Student: How does the starting design sit on its target, a bacterial polymerase nucleotidyl transferase domain-containing protein?

The target sequence is: MKSDEALERLRIHKAILARRFGVTRLALFGSTARDGAASDSDMDILVAFDGPANSKRYFGLQFYLEDLFGCPVDLVTEKALRNELRPYVEREAIYVW

The starting design, a 73-residue minibinder, is: SKEEKEAILRELYARLEVLMDAKNSLRNEILEFRRKGESGSPEAKEAIAELEAVKKEAHTVAREYYDILMELN

Predicted complex (target, then binder):
Amino acid sequence: MKSDEALERLRIHKAILARRFGVTRLALFGSTARDGAASDSDMDILVAFDGPANSKRYFGLQFYLEDLFGCPVDLVTEKALRNELRPYVEREAIYVW
Amino acid sequence: SKEEKEAILRELYARLEVLMDAKNSLRNEILEFRRKGESGSPEAKEAIAELEAVKKEAHTVAREYYDILMELN
């Protein structure tokens, strides 16, 4: 899926993502952010939540987005990135909000 | 039964914690190779392959976990 198409779908679903899963920030990164992915590639999503993410919210979001995109989604929380490594993700990230 | 499903969920969640920790560690390792300009090294390629294997298993376990979790509604 191309990044433009993915971003549009995310913007349409923004209110649901925030209300249902507590998402406060969401971005595409990796190969999806650059050119879109091959048909069998994971879609890399950087996410922040409004509080501690329990397993229901984390995996519920993951599978909601997989249904939305029709491909596997790899969720990465901002907390999972070490500070010195964040610039290498953020420089290619396309933030939806 | 509810008790049986809850026991399965605990087992799956414990496995997921291991897999998610491995996934996050490998991602940081791969980013470190990129930061050092070593993304083409044999070690970086091995870490990428291991990350893909971990992601695949984590997805399978997570799907089972989530499906059972939603059955308890």

Tutor: It lays two helices against the target. All structures and binding effects here are inferred by computation, not measured.

On binder helix 1, L16 and M20 rest on target F59 and Y58, while K23 and R27 form salt bridges with target D74. Further along, binder N28 hydrogen-bonds to the target backbone at A80 and R82, and binder L31 and R35 cover target L85, V89 and Y88.

On helix 2, binder K55 pairs with target D42 and D74, and binder H59 hydrogen-bonds to target E66. Binder A62 and Y66 lie against target F59 and F63, and binder L69 and M70 meet target K56.

Each mutant is built on and compared with the template, meaning the best design so far.

Student: What happens with the binder replacements Y65R and Y66H?

Tutor: The modelled interface deteriorates. Binder Y65 hydrogen-bonds to target S55 and rests on F59, whereas arginine only grazes target K56. Binder Y66 covers target F59, G60 and F63, but histidine finds no lasting partner. Uncovering this aromatic surface is the likely cost, though the two replacements cannot be judged separately.

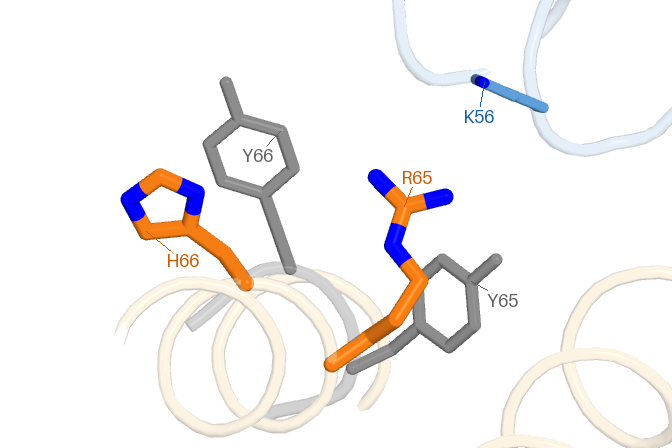
Y65R and Y66H near target K56, with the old binder laid onto the new pose, old side chains gray, new ones orange and the target residue blue. In every panel, a dashed line is a polar contact in that particular model; the discussion ignores those that don't recur across predictions.

Student: And Y13H with R27V?

Tutor: This mutant's modelled interface deteriorates sharply. Valine keeps binder R27's contact with target V76 but cannot form its salt bridge to target D74. Binder H13 hydrogen-bonds to target S55, where tyrosine simply rests, and touches target K56. The loss of a positive charge beside an acidic patch plausibly outweighs those gains.

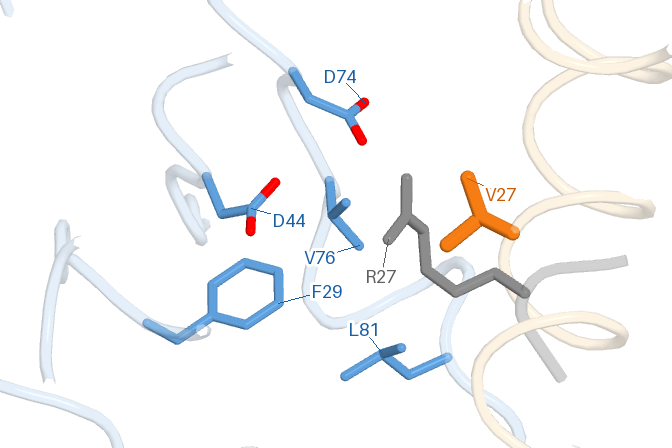
R27V with target F29, D44, D74, V76 and L81.

Student: What about K23M and R63I?

Tutor: The modelled interface is essentially unchanged, so the template stays. Binder K23 gives up its salt bridge to target D74 and its hydrogen bond to the L75 backbone, and methionine settles against target Y58 and F59. Binder I63 loses arginine's contact with target F63. New hydrophobic packing may offset the lost polar bonds, but the pose also shifts, which clouds that reading.

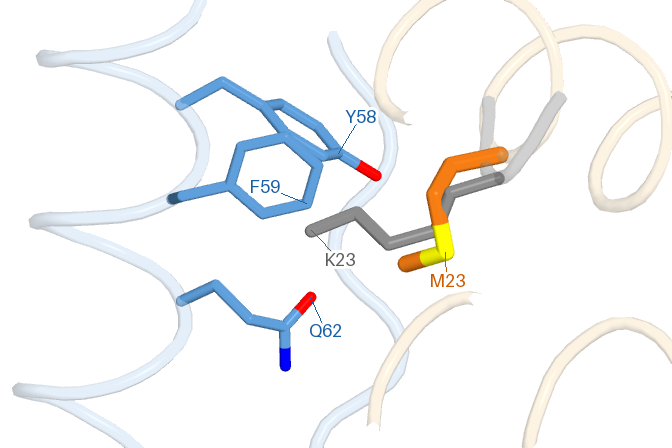
K23M with target Y58, F59 and Q62, the old binder laid onto the new pose.

Student: How do L31E, H59F and R63P fare?

Tutor: Together they make the modelled interface deteriorate badly. Binder L31 sits on target L85 and V89, while glutamate leaves V89 and brings a negative charge near target E92. Phenylalanine loses binder H59's hold on target F63 and E66. Binder P63 keeps little of arginine's contact with target F63, and proline tends to disrupt helices. Any of these could contribute.

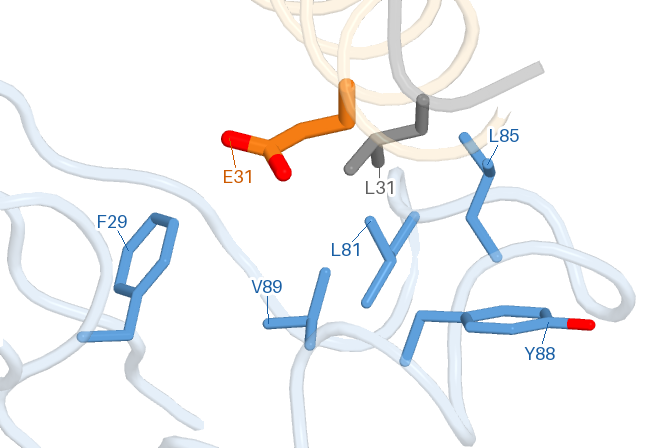
L31E with target F29, L81, L85, Y88 and V89.

Student: What follows from Y13R, L31G and R34Y?

Tutor: The modelled interface deteriorates here. Glycine removes binder L31's packing, tyrosine loses binder R34's salt bridge to target E92, and binder R13 only skims target S55. Binder N28 also loses its hydrogen bonds to the target backbone, suggesting that this whole stretch of helix 1 sits less snugly.

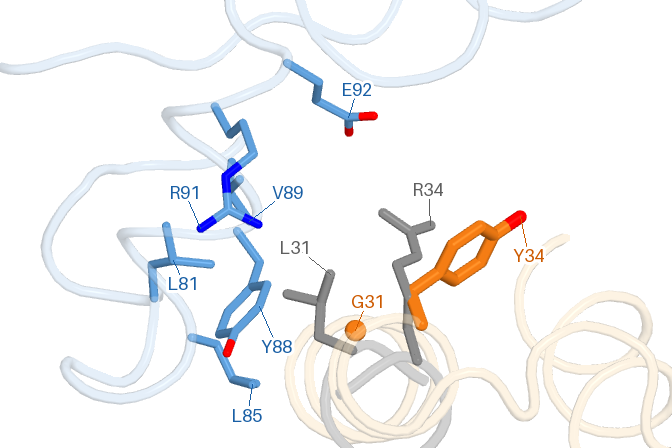
L31G and R34Y with target L81, L85, Y88, V89, R91 and E92.

Student: And E32A with K55P?

Tutor: There is a large deterioration in the modelled interface. Binder position 32 hardly reaches target L85 with either side chain. Binder K55, however, bridges target D42 and D74, and proline merely brushes D42. The missing charge and a proline within helix 2 are the probable causes.

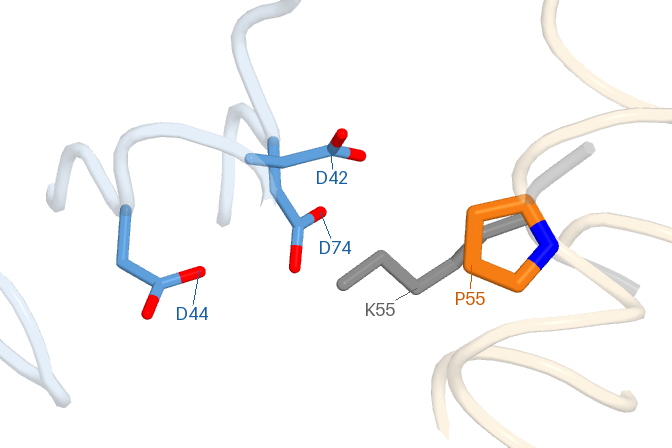
K55P with target D42, D44 and D74.

Student: What do R27K and A58L do?

Tutor: The modelled interface improves, and both replacements enter the template. Binder K27 keeps arginine's contacts with target D74 and V76, adds a salt bridge to target D44 and lies against target F29. Its slimmer charged tip may fit better between the aspartates. Binder L58 reaches target F59, whereas alanine has no stable contact. Either gain, or both, could be responsible.

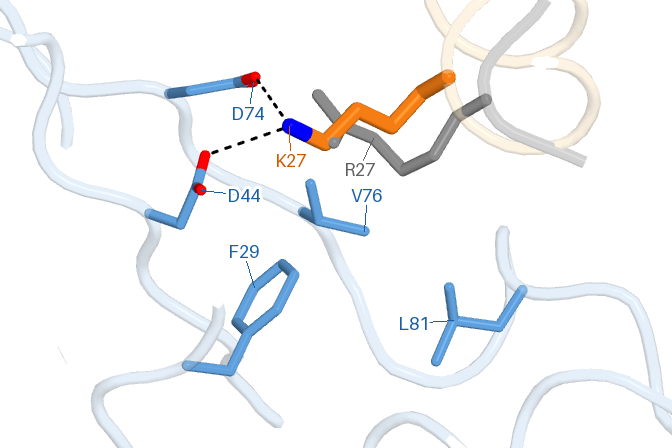
R27K with target F29, D44, D74, V76 and L81.

Student: On that template, what about R35Q and A62V?

Tutor: The modelled interface deteriorates steeply. The direct contacts do not explain it: binder Q35 still touches target L85 and Y88, and binder V62 adds target F63 to alanine's contact with F59. Nearby, though, binder H59 loses target F63 and E66, so the branched valine may be crowding its neighbour.

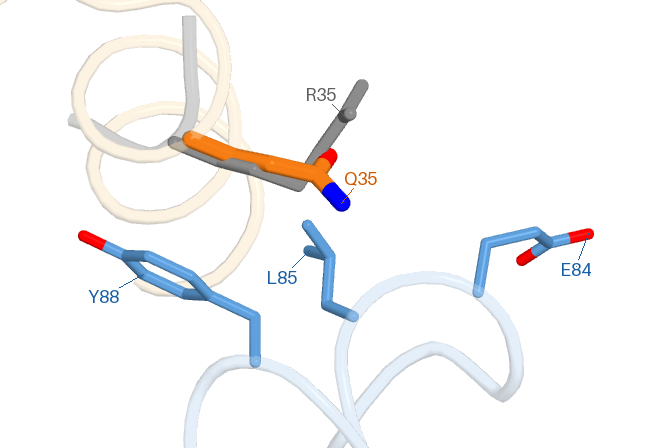
R35Q with target E84, L85 and Y88.

Student: How does the mutant with E43A and L58R do?

Tutor: Its modelled interface deteriorates greatly. Binder position 43 has no lasting target contact before or after, which points toward position 58. There arginine trades leucine's packing against target F59 for a hydrogen bond to target Y58. A charged group is probably a poor substitute for a hydrophobic one beside these rings.

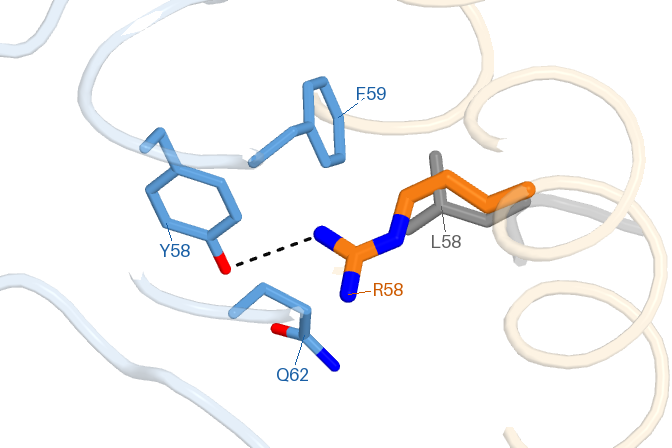
L58R with target Y58, F59 and Q62.

Student: And Y13V with A62R?

Tutor: The modelled interface deteriorates severely. Binder position 13 remains at the fringe of target S55. Binder R62 leaves alanine's partner, target F59, for target F63 and a salt bridge with E66, while binder H59 loses both of those residues and binder R63 loses F63. The new salt bridge seems to come at the expense of existing contacts.

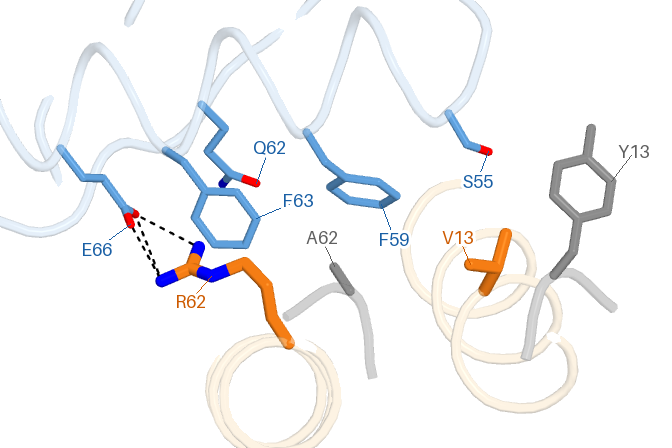
A62R and Y13V with target S55, F59, Q62, F63 and E66.

Student: What comes of K27F and R35M?

Tutor: With these, the modelled interface deteriorates. Binder F27 fits against target F29, V76 and L81 but forfeits lysine's salt bridges to D44 and D74. Binder M35 retains arginine's contacts with target L85 and Y88. As with valine earlier, hydrophobic contact at position 27 appears unable to stand in for charge.

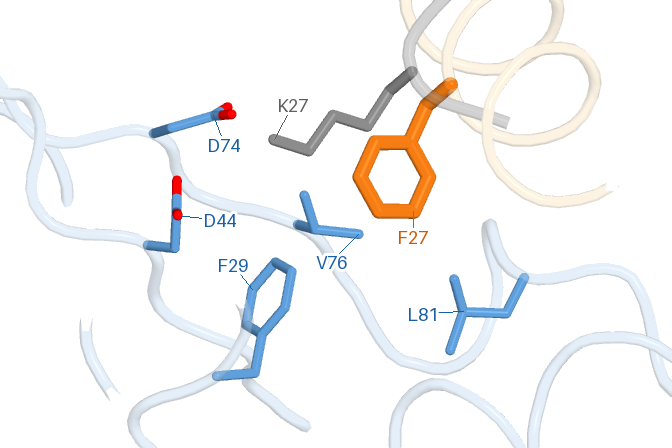
K27F with target F29, D44, D74, V76 and L81.

Student: What about R34A, K55E and Y65M?

Tutor: A large deterioration of the modelled interface follows. Binder E55 puts a negative charge beside target D42 and D74, turning lysine's attraction into likely repulsion. Binder A34 still touches target Y88 but loses the salt bridge to E92. Binder M65 keeps target S55 and adds F59, apparently too little to offset the electrostatic losses.

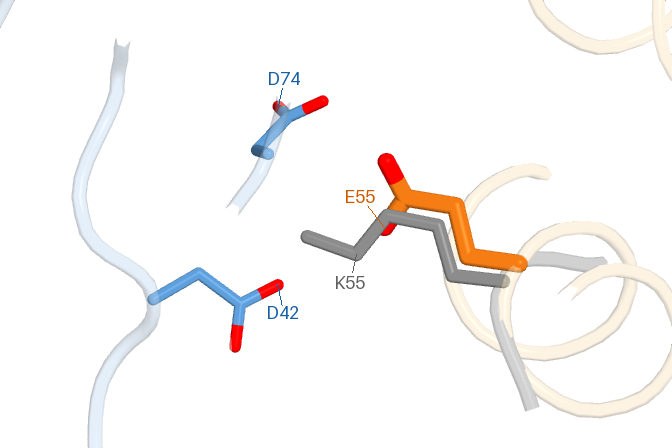
K55E with target D42 and D74.

Student: And L31F with R35E?

Tutor: The modelled interface deteriorates heavily. Binder F31 keeps target L85 but exchanges V89 for Y88. Binder E35 lets go of target L85 and gains a salt bridge to target R91. Binder N28 loses its hydrogen bonds to the target backbone, perhaps because the larger ring changes how the helix is seated.

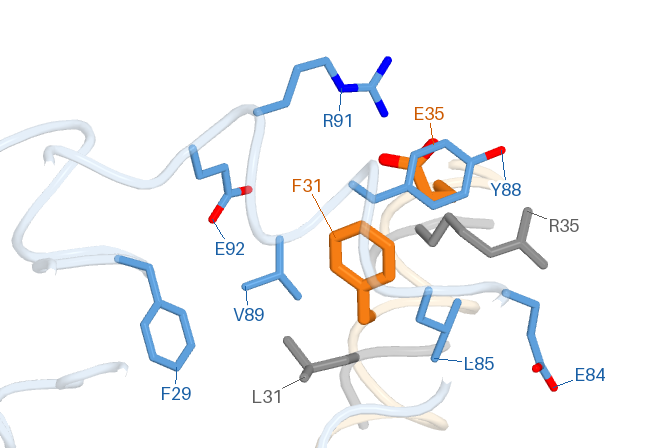
L31F and R35E with target F29, E84, L85, Y88, V89, R91 and E92.

Student: How do Y13F and L69E turn out?

Tutor: They cause the modelled interface to deteriorate. Either ring at binder position 13 scarcely meets target S55. Binder L69 rests along target K56, but glutamate only grazes it, and binder M70 loses it too. No salt bridge appears despite the opposite charges, so this lysine seems more useful as a packing surface.

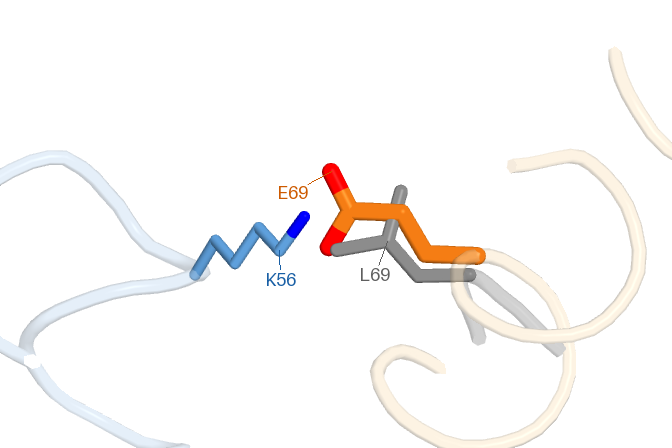
L69E with target K56.

Student: What happens with Y13F, N24T and H59Y?

Tutor: The modelled interface deteriorates by a wide margin. Binder F13 now rests on target S55, and binder T24 keeps asparagine's contact with target A80. Binder Y59 stays on target F63 but lacks histidine's hydrogen bond to E66. That bond may matter, although binder Y65 and M70 also lose contacts.

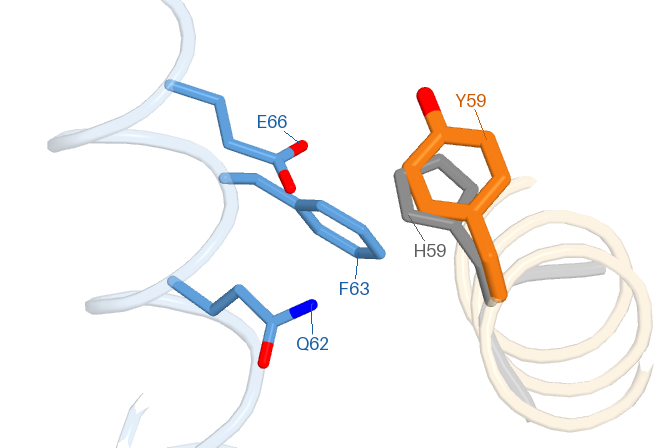
H59Y with target Q62, F63 and E66.

Student: And K23Q with R35K?

Tutor: Here the modelled interface deteriorates sharply. Binder Q23 keeps a hydrogen bond to target Y58 but loses lysine's links to D74 and the L75 backbone. Binder K27 takes over that backbone bond and leaves target F29 and D44, while binder K55 loses its bridge to D74. This rearrangement may be the cost, though binder K35 also drops arginine's contact with target L85.

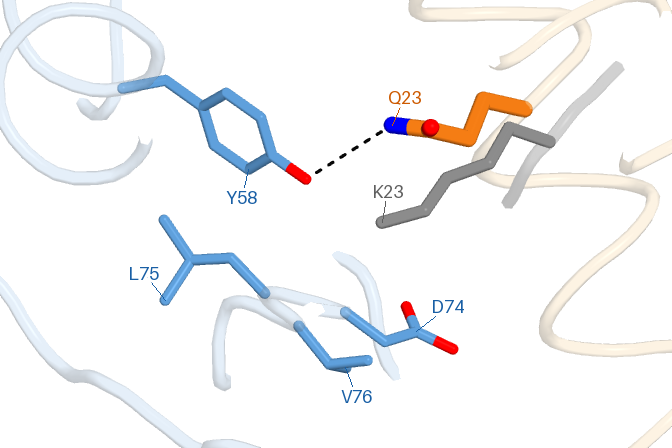
K23Q with target Y58, D74, L75 and V76.

Student: What about K23Q, K55T and R63K?

Tutor: The modelled interface deteriorates drastically. No reliable placement of the binder emerges, so the new contacts cannot be described. In the template, binder K23 and K55 both pair with target D74, and binder R63 touches target F63. Removing both lysines plausibly leaves the acidic patch poorly matched.

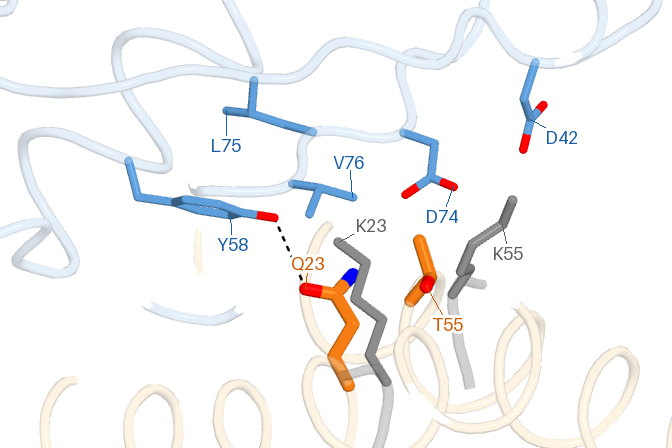
K23Q and K55T with target D42, Y58, D74, L75 and V76.

Student: What do E32D, A62G and Y65N do?

Tutor: This mutant's modelled interface improves, and all three replacements are kept. Binder D32 retains glutamate's contact with target L85 and adds a salt bridge to target R82. Binder N65 hydrogen-bonds to target S55, where the template's tyrosine only rests. Binder G62 gives up most of alanine's contact with target F59, and binder M20 and L31 lose some packing. The new polar bonds may outweigh those losses, but no single replacement can take the credit.

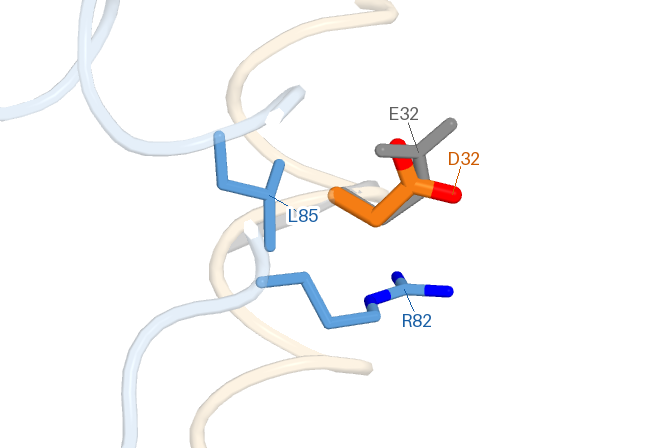
E32D with target R82 and L85.

Student: Which design is best overall?

Tutor: The one carrying R27K, E32D, A58L, A62G and Y65N. Its modelled interface improves greatly on the starting design's and is predicted with confidence.

Its sequence is: SKEEKEAILRELYARLEVLMDAKNSLKNEILDFRRKGESGSPEAKEAIAELEAVKKELHTVGRENYDILMELN

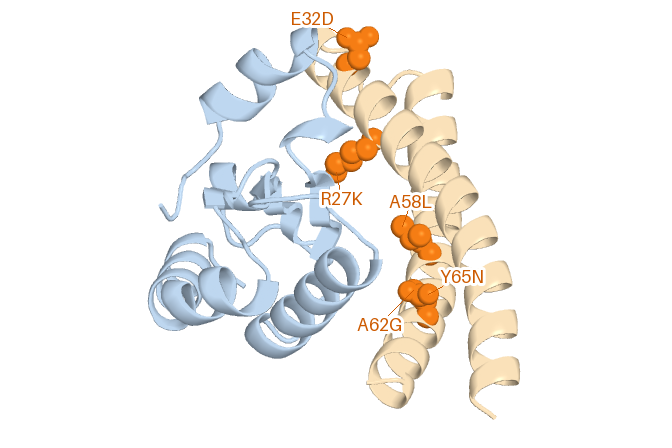
The whole final complex, with the target pale blue, the binder pale orange and side chains that differ from the start as orange spheres.

Student: So what does this target want from a binder?

Tutor: The predictions favor positive charge facing target D42, D44 and D74, supplied by binder lysines 23, 27 and 55, although methionine at 23 is tolerated in one mutant. They favor hydrophobic cover for target Y58, F59 and F63 from binder L16, M20, L58 and Y66, with binder H59 bonding to target E66 and a small residue at binder position 62.

Toward the end of helix 1, they favor binder N28 against the target backbone, aspartate at 32 beside target R82, leucine at 31 on target V89 and arginine at 35 across target L85 and Y88. At the other end of the interface, binder N65 suits target S55, and binder L69 and M70 suit target K56.

Since every mutant combines replacements, these preferences are inferences. The predictions argue against removing the charge at binder 27 or 55, adding charge at 31, 58 or 69, enlarging 62, swapping H59 for a bigger ring, or putting proline in helix 2. They also warn against gaining a salt bridge at the price of a neighbour's contacts.